# Designing a nanobody against a Caenorhabditis BolA-like protein

Target, the BolA-like protein: MSSPADRVKTLLEEAIKPEKLNVIDESGGCEGFKFRILIIAEAFAGKRTLQNHRIVQEALAPIMKETHALTICAYAPEKWNQMTTEDREVAGCLDLAEGI

Starting nanobody (both chains are numbered sequentially): QVQLVESGGGSVQAGGSLRLSCAASGSNFSDIMMAWFRQAPGKGREGVAVILVYAFYADAVKGRFTISQDNAKNTLYLQMNSLKPEDTAMYYCAALGEDGSSFSLEDEAAYAYWGQGTQVTVSS

Modelled complex:
Amino acid sequence: MSSPADRVKTLLEEAIKPEKLNVIDESGGCEGFKFRILIIAEAFAGKRTLQNHRIVQEALAPIMKETHALTICAYAPEKWNQMTTEDREVAGCLDLAEGI
Amino acid sequence: QVQLVESGGGSVQAGGSLRLSCAASGSNFSDIMMAWFRQAPGKGREGVAVILVYAFYADAVKGRFTISQDNAKNTLYLQMNSLKPEDTAMYYCAALGEDGSSFSLEDEAAYAYWGQGTQVTVSS
């Protein structure tokens, strides 16, 4: 049986084919899912941050009625590799990097 | 820069409805994701609703409030139905900047632009 986080990982892997992916399930109950996502994919190259967030939300369409909150850190590999530890912390993404 | 101006607040009896508007101005409106926050007397500011592709709502307002956006008018709306006294608060429009990473109602610090607020008072 897939967990909610496994469903999210599968949707993102199929739609975006990321180089790196970490999904943390922070759901606190049965009223909806809460996820924090770090996703590194070439599909994000040359795009603005909000375009990347739109791409992720569209990929997650099948579970969005059940989703209460999303935190999305979405970067192209080159952009992510250029970010310092401080850059990643300011973006709110540093702790997510420990799972990739 | 982005400027946000809320309107539509007022006093209403419990069970009533109000519609809040947030007019956004600035050169980069299409790059801005918007949300509603509120602050009840003596409490911290909390997220109410946010929208990009999908809308997300605080549990306390789910099913009663609807966030929507009219990009042609650069305006964010909050339709508030079945109002309760606990909905009494100053309501703020907020927007993420280009570098925002969160679409969570719980991450107030991610929002770079804020309006002055509009008061909503719900009497029992």

All structures and binding effects described here are computed predictions rather than measurements.

## CDR1 and CDR2

Round 1. Does binding to the target drop after the I32Y mutation?

Prediction: no, it stays about level. The binder's I32, in CDR1, only grazes target L50, and tyrosine does the same. The larger ring finds no new partner, and the starting design remains the running best.

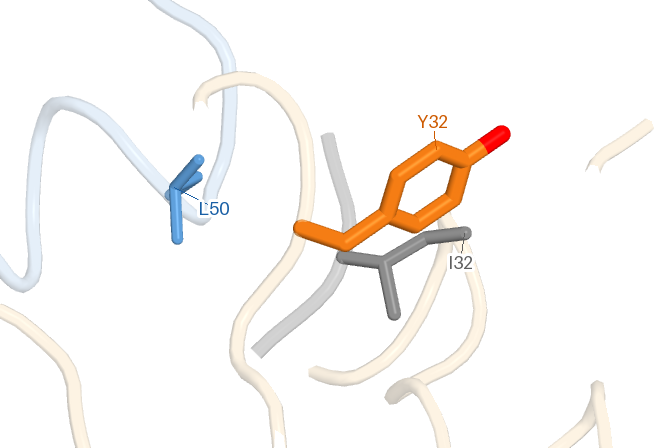
I32Y beside target L50, with the old side chain in gray, the new one in orange and target residues in blue. Dashes in these pictures mark polar contacts in a single prediction; the discussion ignores those that don't recur across predictions.

Round 2. What is the binding verdict on N28S?

Prediction: indifferent, with no real change. Neither asparagine nor serine at this CDR1 position keeps a steady contact with the target. The mutation is not kept.

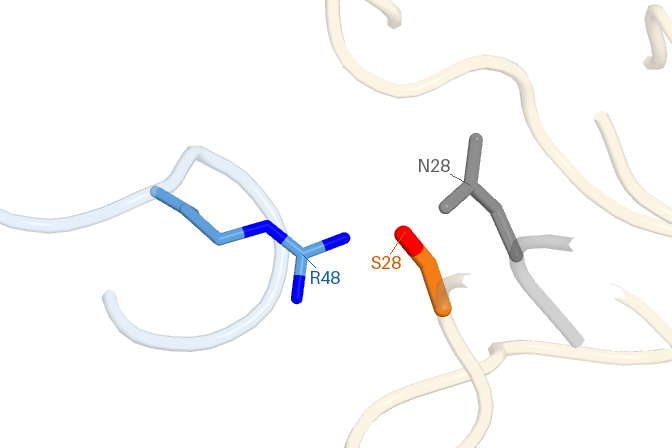
N28S, shown with target R48.

Round 3. Is F56H likely to harm binding?

Prediction: yes, it is likely harmful. In CDR2, F56 rests against target M64, T67, H68, A69 and L70. With histidine, the binder has no reliably modelled position on the target. A smaller, more polar ring probably suits this partly hydrophobic patch less well, and F56 stays.

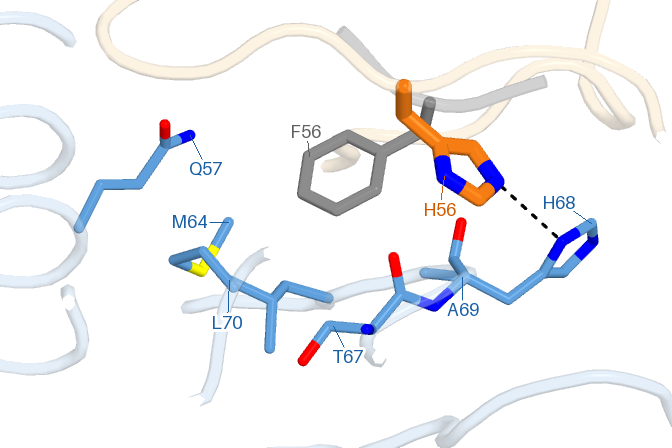
F56H among target M64, T67, H68, A69 and L70.

## The CDR3 backbone and the target helix beside CDR2

Round 4. Which bin does Y54Q/G100N/F103N belong in: stronger binder, weaker binder or no change?

Prediction: weaker binder. Glutamine at binder position 54 keeps the backbone hydrogen bond to target Q57 and adds a bond to the M64 backbone, but loses tyrosine's packing against Q57 and A61. In CDR3, position 100 remains peripheral, while F103N gives up a backbone-to-backbone hydrogen bond with L70 on a target strand. Either loss could matter, and all three mutations are dropped.

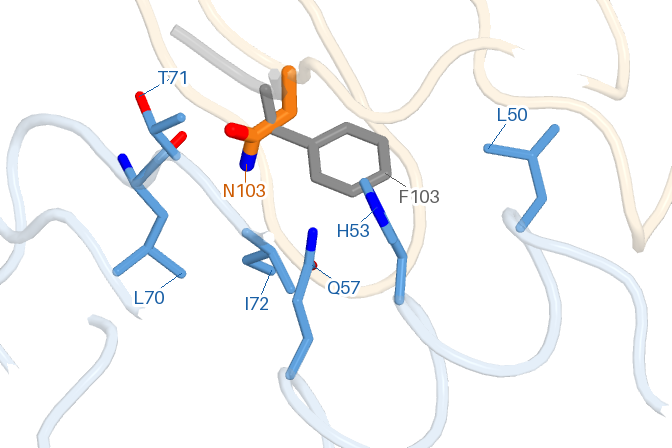
F103N near target H53, Q57, L70, T71 and I72.

Round 5. Is L52Y expected to increase affinity?

Prediction: no, a decrease is expected. The binder's L52, in CDR2, nestles against H53, R54 and Q57 on a target helix. The tyrosine variant cannot be placed with confidence, perhaps because a long, rigid ring does not fit where leucine does. L52 stays.

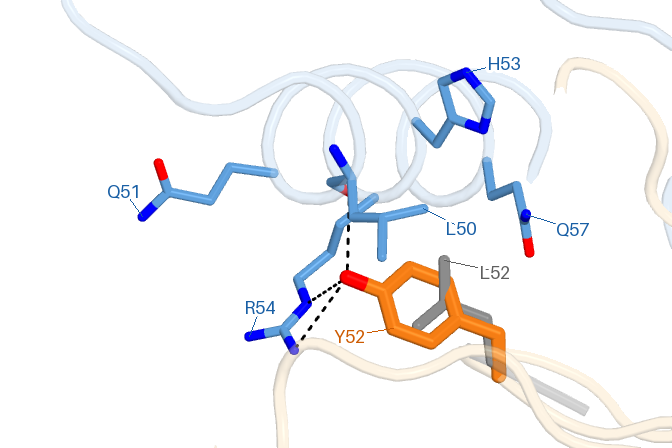
L52Y beside target L50, H53, R54 and Q57.

Round 6. In which direction, if any, does D31Y/S101M/F103Y move binding?

Prediction: downward. The binder's D31 loses its salt bridge with target R48, and the replacement tyrosine leans on Q51. In CDR3, M101 adds packing against target C73, Y75 and C93 but lacks serine's hydrogen bond to the A91 backbone, while Y103 adds packing against Q57 and L70. The new contacts may not repay the lost polar ones, though the mutations cannot be judged separately. None is kept.

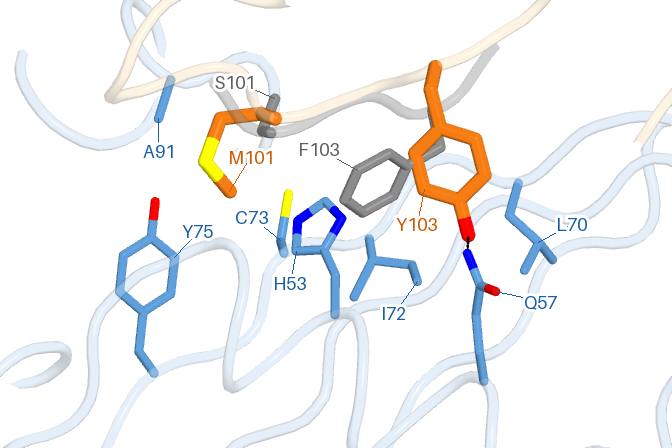
S101M/F103Y with target Q57, L70, I72, C73, Y75 and A91.

Round 7. Does binding drop after M33Y/V53R/G100L?

Prediction: yes, it drops. In the running best, M33 touches target L50, V53 lies against R54, Q57 and E58, and G100 brushes T49 and H53. All three replacements are larger, and no dependable arrangement of the complex emerges. Crowding is a plausible cause, but no single position can be blamed. The starting design is still the running best.

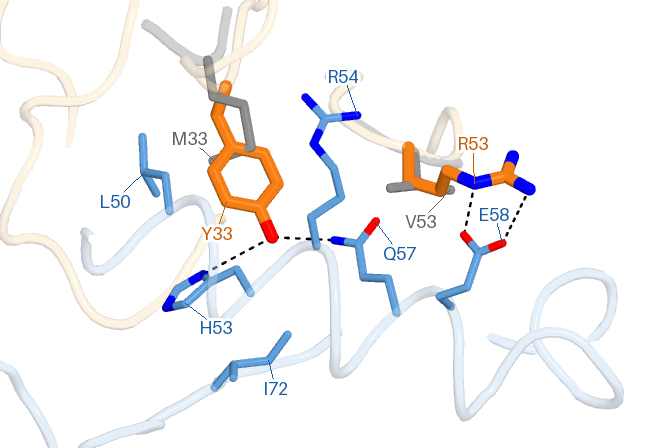
V53R/M33Y near target L50, R54, Q57 and E58.

## CDR3 and its neighbors on the target

Round 8. What is the binding verdict on D107N?

Prediction: favorable, with stronger binding. Aspartate at this CDR3 position has no steady partner, whereas asparagine hydrogen-bonds to the backbone of target V90 and A91. Its amide can donate hydrogen bonds to backbone carbonyls, which a charged aspartate cannot, and that probably explains the gain. The binder's G100 and F103 also gain backbone hydrogen bonds, to target Y75 and I72 respectively. This variant becomes the running best.

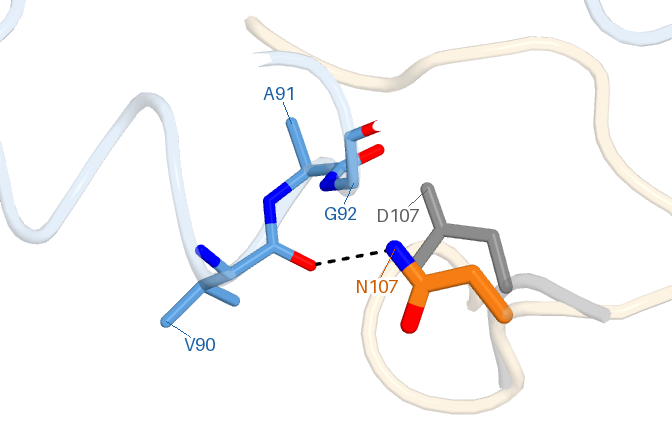
D107N beside target V90, A91 and G92, with the earlier binder laid onto the new pose.

Round 9. Is D31Y/V53S/F56H likely to harm binding?

Prediction: yes, it is likely very harmful. The mutations remove the binder's D31 charge, which pairs with target R48, and make two hydrophobic CDR2 contacts more polar: V53 on the target helix and F56 on the M64 to L70 patch. The resulting pose is too uncertain to read contacts from. F56H was already unfavorable alone, while the share of the other two is unknown. The running best is unchanged.

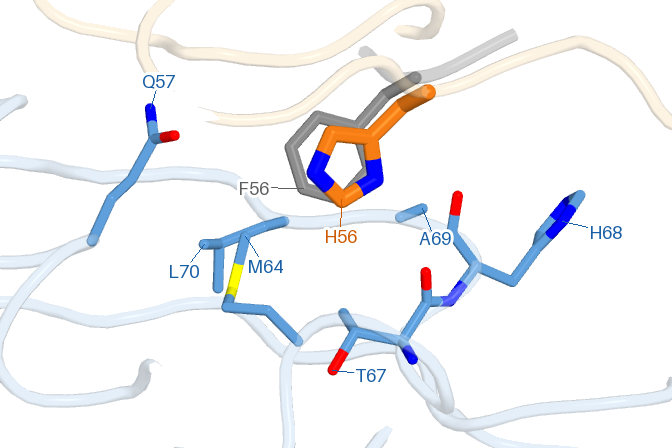
F56H with target Q57, M64, H68, A69 and L70.

Round 10. Is L96M a stronger binder, a weaker binder or no change?

Prediction: stronger binder. Leucine near the start of CDR3 only skims target H53, but methionine settles against both L50 and H53. Its longer, flexible side chain probably reaches this helix more easily. The binder's G100 also gains a backbone hydrogen bond to target T49, while S102 loses its packing against C73. L96M joins D107N in the running best.

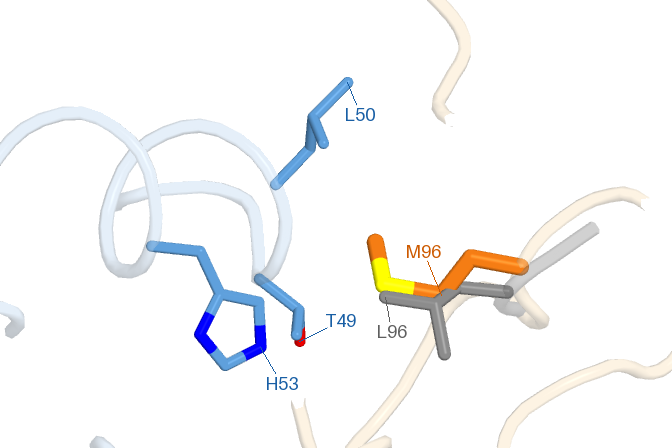
L96M beside target T49, L50 and H53.

Round 11. Is S102K expected to increase affinity?

Prediction: no, a large decrease is expected. The binder's S102 hydrogen-bonds to the backbone of target A91. Lysine instead reaches T71, C73 and G92, bonding to the G92 backbone but bringing its positive charge close to target R36. Binder residues M96 and S101 lose contacts with H53, and G100 loses its bond to Y75. Repulsion and bulk may both unsettle the loop, so S102 stays.

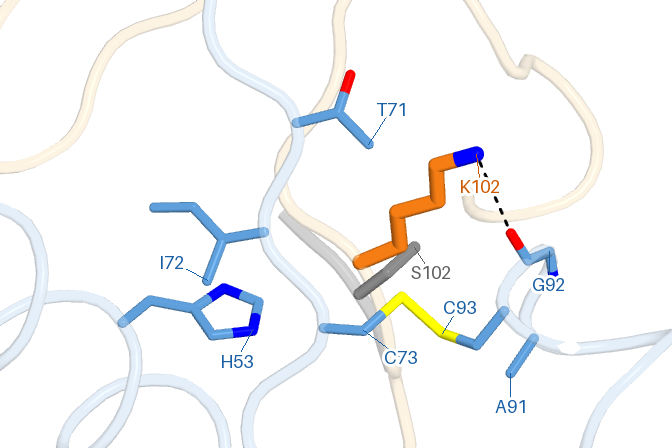
S102K among target T71, C73, A91 and G92.

Round 12. Which way, if at all, does binding move for M33A/G100A/S101P?

Prediction: upward. Alanine at binder position 33 retains only a faint contact with target L50, which neighboring I32 now packs against. A100 keeps the backbone hydrogen bond to target T49 but loses the one to Y75. P101 takes up a backbone bond to Y75 and rests on A91, giving up serine's bond to H53.

Elsewhere, the binder's D59 gains a salt bridge with target K34 and E98 packs against R48, while M96 and F56 lose their packing against H53 and H68 respectively. Alanine and proline may stiffen CDR3 in a useful shape, but the credit belongs to the set. All three mutations enter the running best.

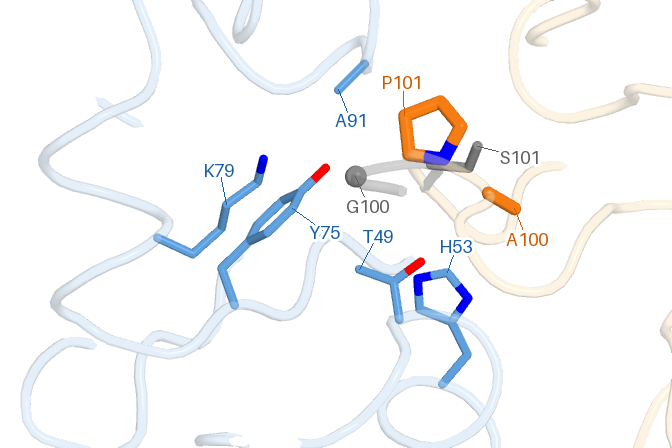
S101P/G100A with target T49, H53, Y75 and A91.

Round 13. Does binding drop after D99I/S102I/F103Y?

Prediction: yes, it drops sharply. The binder's D99 makes a salt bridge with target R48 and a backbone hydrogen bond to T49, and isoleucine keeps neither. I102 trades serine's bond to the A91 backbone for packing against T71 and A91. Y103 reproduces phenylalanine's contacts with H53, Q57 and I72, so the two isoleucines are the likelier causes, though neither is tested alone. The set is dropped.

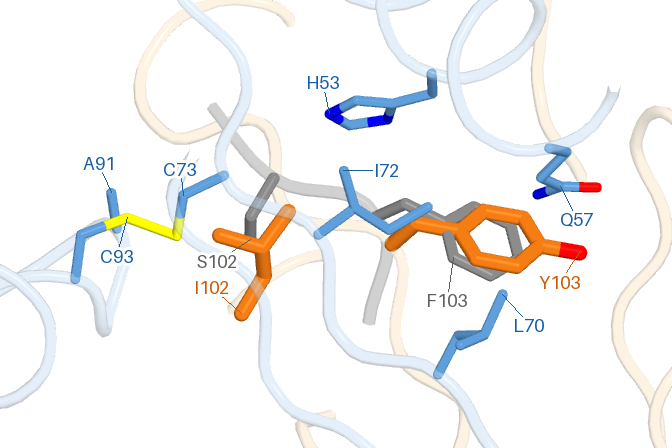
F103Y/S102I near target H53, Q57, I72 and A91.

## Contacts across all three loops

Round 14. What is the binding verdict on Y54P/Y57R/F103D?

Prediction: strongly unfavorable, with much weaker binding. In the running best, Y54 packs against target Q57, A61 and M64, Y57 hardly reaches H68, and F103 lies against H53, Q57 and I72. The variant has no trustworthy pose. Proline may distort CDR2, and aspartate puts a charge where a hydrophobic ring sat, but these effects cannot be separated. None of the mutations is kept.

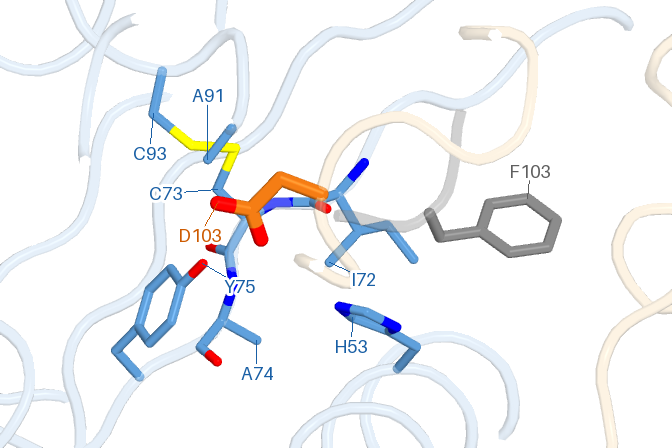
F103D near target H53, I72 and C73, with the variant laid onto the earlier design's pose.

Round 15. Is S102A likely to harm binding?

Prediction: no, it is likely neutral. Alanine loses the binder's hydrogen bond to the target A91 backbone and only brushes H53, I72, C73 and A91. That bond appears dispensable, suggesting that small size matters more here than the hydroxyl. The running best retains serine.

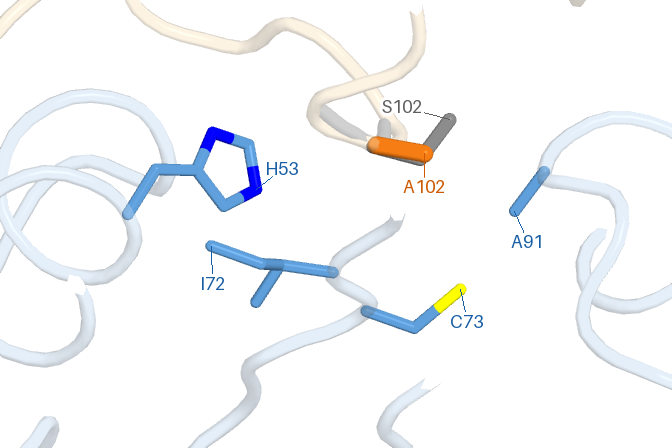
S102A among target H53, I72, C73 and A91.

Round 16. Where does S102F fall: stronger binder, weaker binder or no change?

Prediction: weaker binder. Phenylalanine replaces serine's hydrogen bond with packing against target V90 and A91. Meanwhile, the binder's P101 loses its packing against A91, E98 loses a backbone bond to T49, and I32 comes away from L50. Together with the lysine and alanine results, this suggests that bulk at position 102 displaces its neighbors. S102 stays.

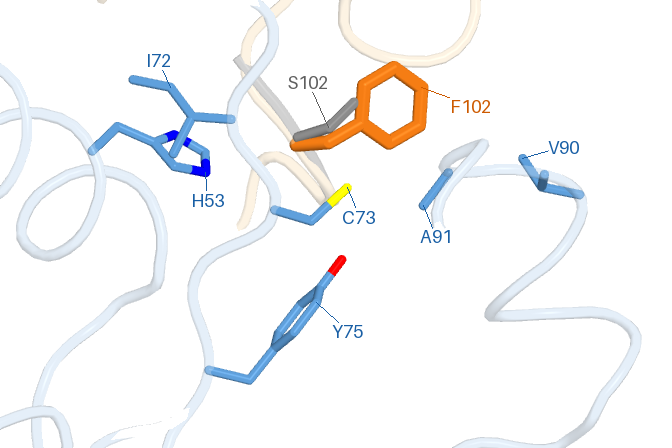
S102F beside target C73, V90 and A91.

Round 17. Is A33P expected to increase affinity?

Prediction: no, a decrease is expected. Proline in CDR1 sits more closely against target L50 than alanine does, and the binder's S30 gains a backbone bond to target R54. However, binder residues I32 and L52 both lose their packing against L50, and D99 loses its backbone bond to T49. Proline's constrained backbone may shift the surrounding loops. A33 stays.

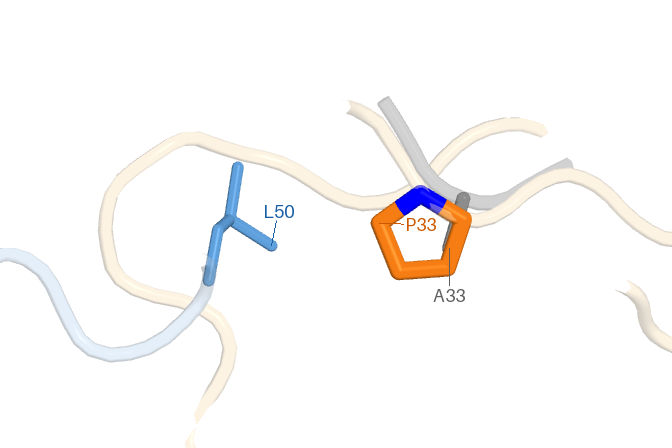
A33P beside target L50.

Round 18. In which direction, if any, does Y54R move binding?

Prediction: no appreciable change. Arginine in CDR2 still packs against target M64 and adds hydrogen bonds to the M64 and T67 backbones. It gives up tyrosine's contacts with Q57 and A61, and the binder's D59 loses its salt bridge with K34. Gains and losses seem to cancel, and Y54 stays.

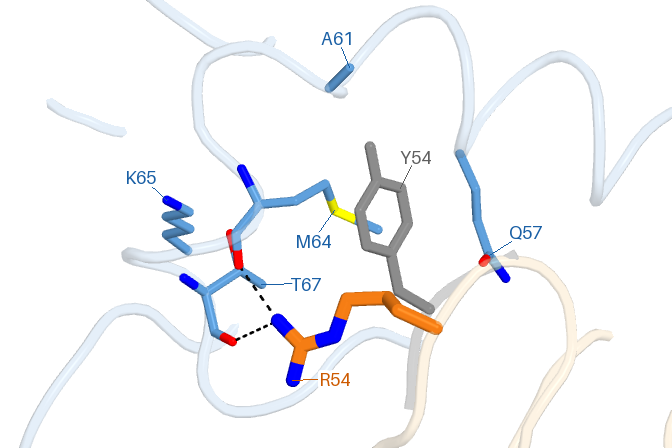
Y54R with target Q57, A61, M64 and T67.

## The design as a whole

The overall best carries M33A/L96M/G100A/S101P/D107N. It is predicted to bind far better than the starting nanobody, and its interface is modelled with confidence.

Its sequence: QVQLVESGGGSVQAGGSLRLSCAASGSNFSDIAMAWFRQAPGKGREGVAVILVYAFYADAVKGRFTISQDNAKNTLYLQMNSLKPEDTAMYYCAAMGEDAPSFSLENEAAYAYWGQGTQVTVSS

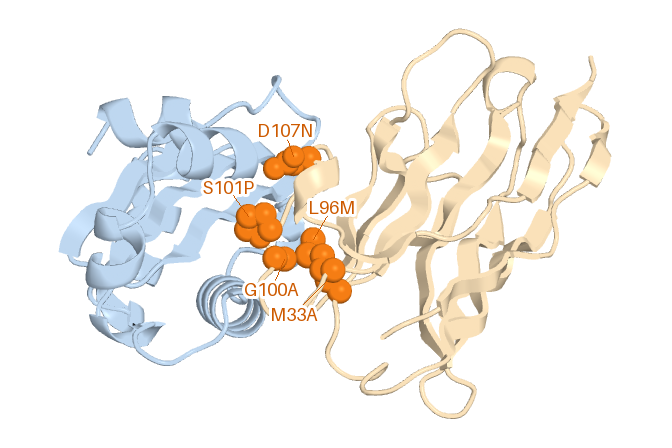
The whole final complex, with the target in pale blue, the binder in pale orange and side chains that differ from the start as orange spheres.

## What this target wants from a binder

In CDR2, the predictions favor compact hydrophobic residues, L52 and V53, against the target helix bearing H53, R54 and Q57. They also favor phenylalanine at binder position 56, against target M64, A69 and L70. Binder position 54 is more tolerant, accepting tyrosine or arginine.

In CDR3, the favored design sets acidic E98 and D99 against target R48, pairs the F103 backbone with target I72, and offers the N107 amide to the backbone of V90 and A91. Binder position 102 is best kept small, as serine or alanine. Methionine is preferred to leucine at 96, although its packing against H53 does not persist. A33, A100 and P101 are supported only as a group.

The predictions argue against tyrosine at binder position 52, histidine at 56, proline at 33, and bulk or positive charge at 102. They also counsel caution in removing the D99 charge or the F103 ring, though those changes appear only in combinations. Above all, they disfavor a side chain that gains contacts of its own while its neighbors lose theirs.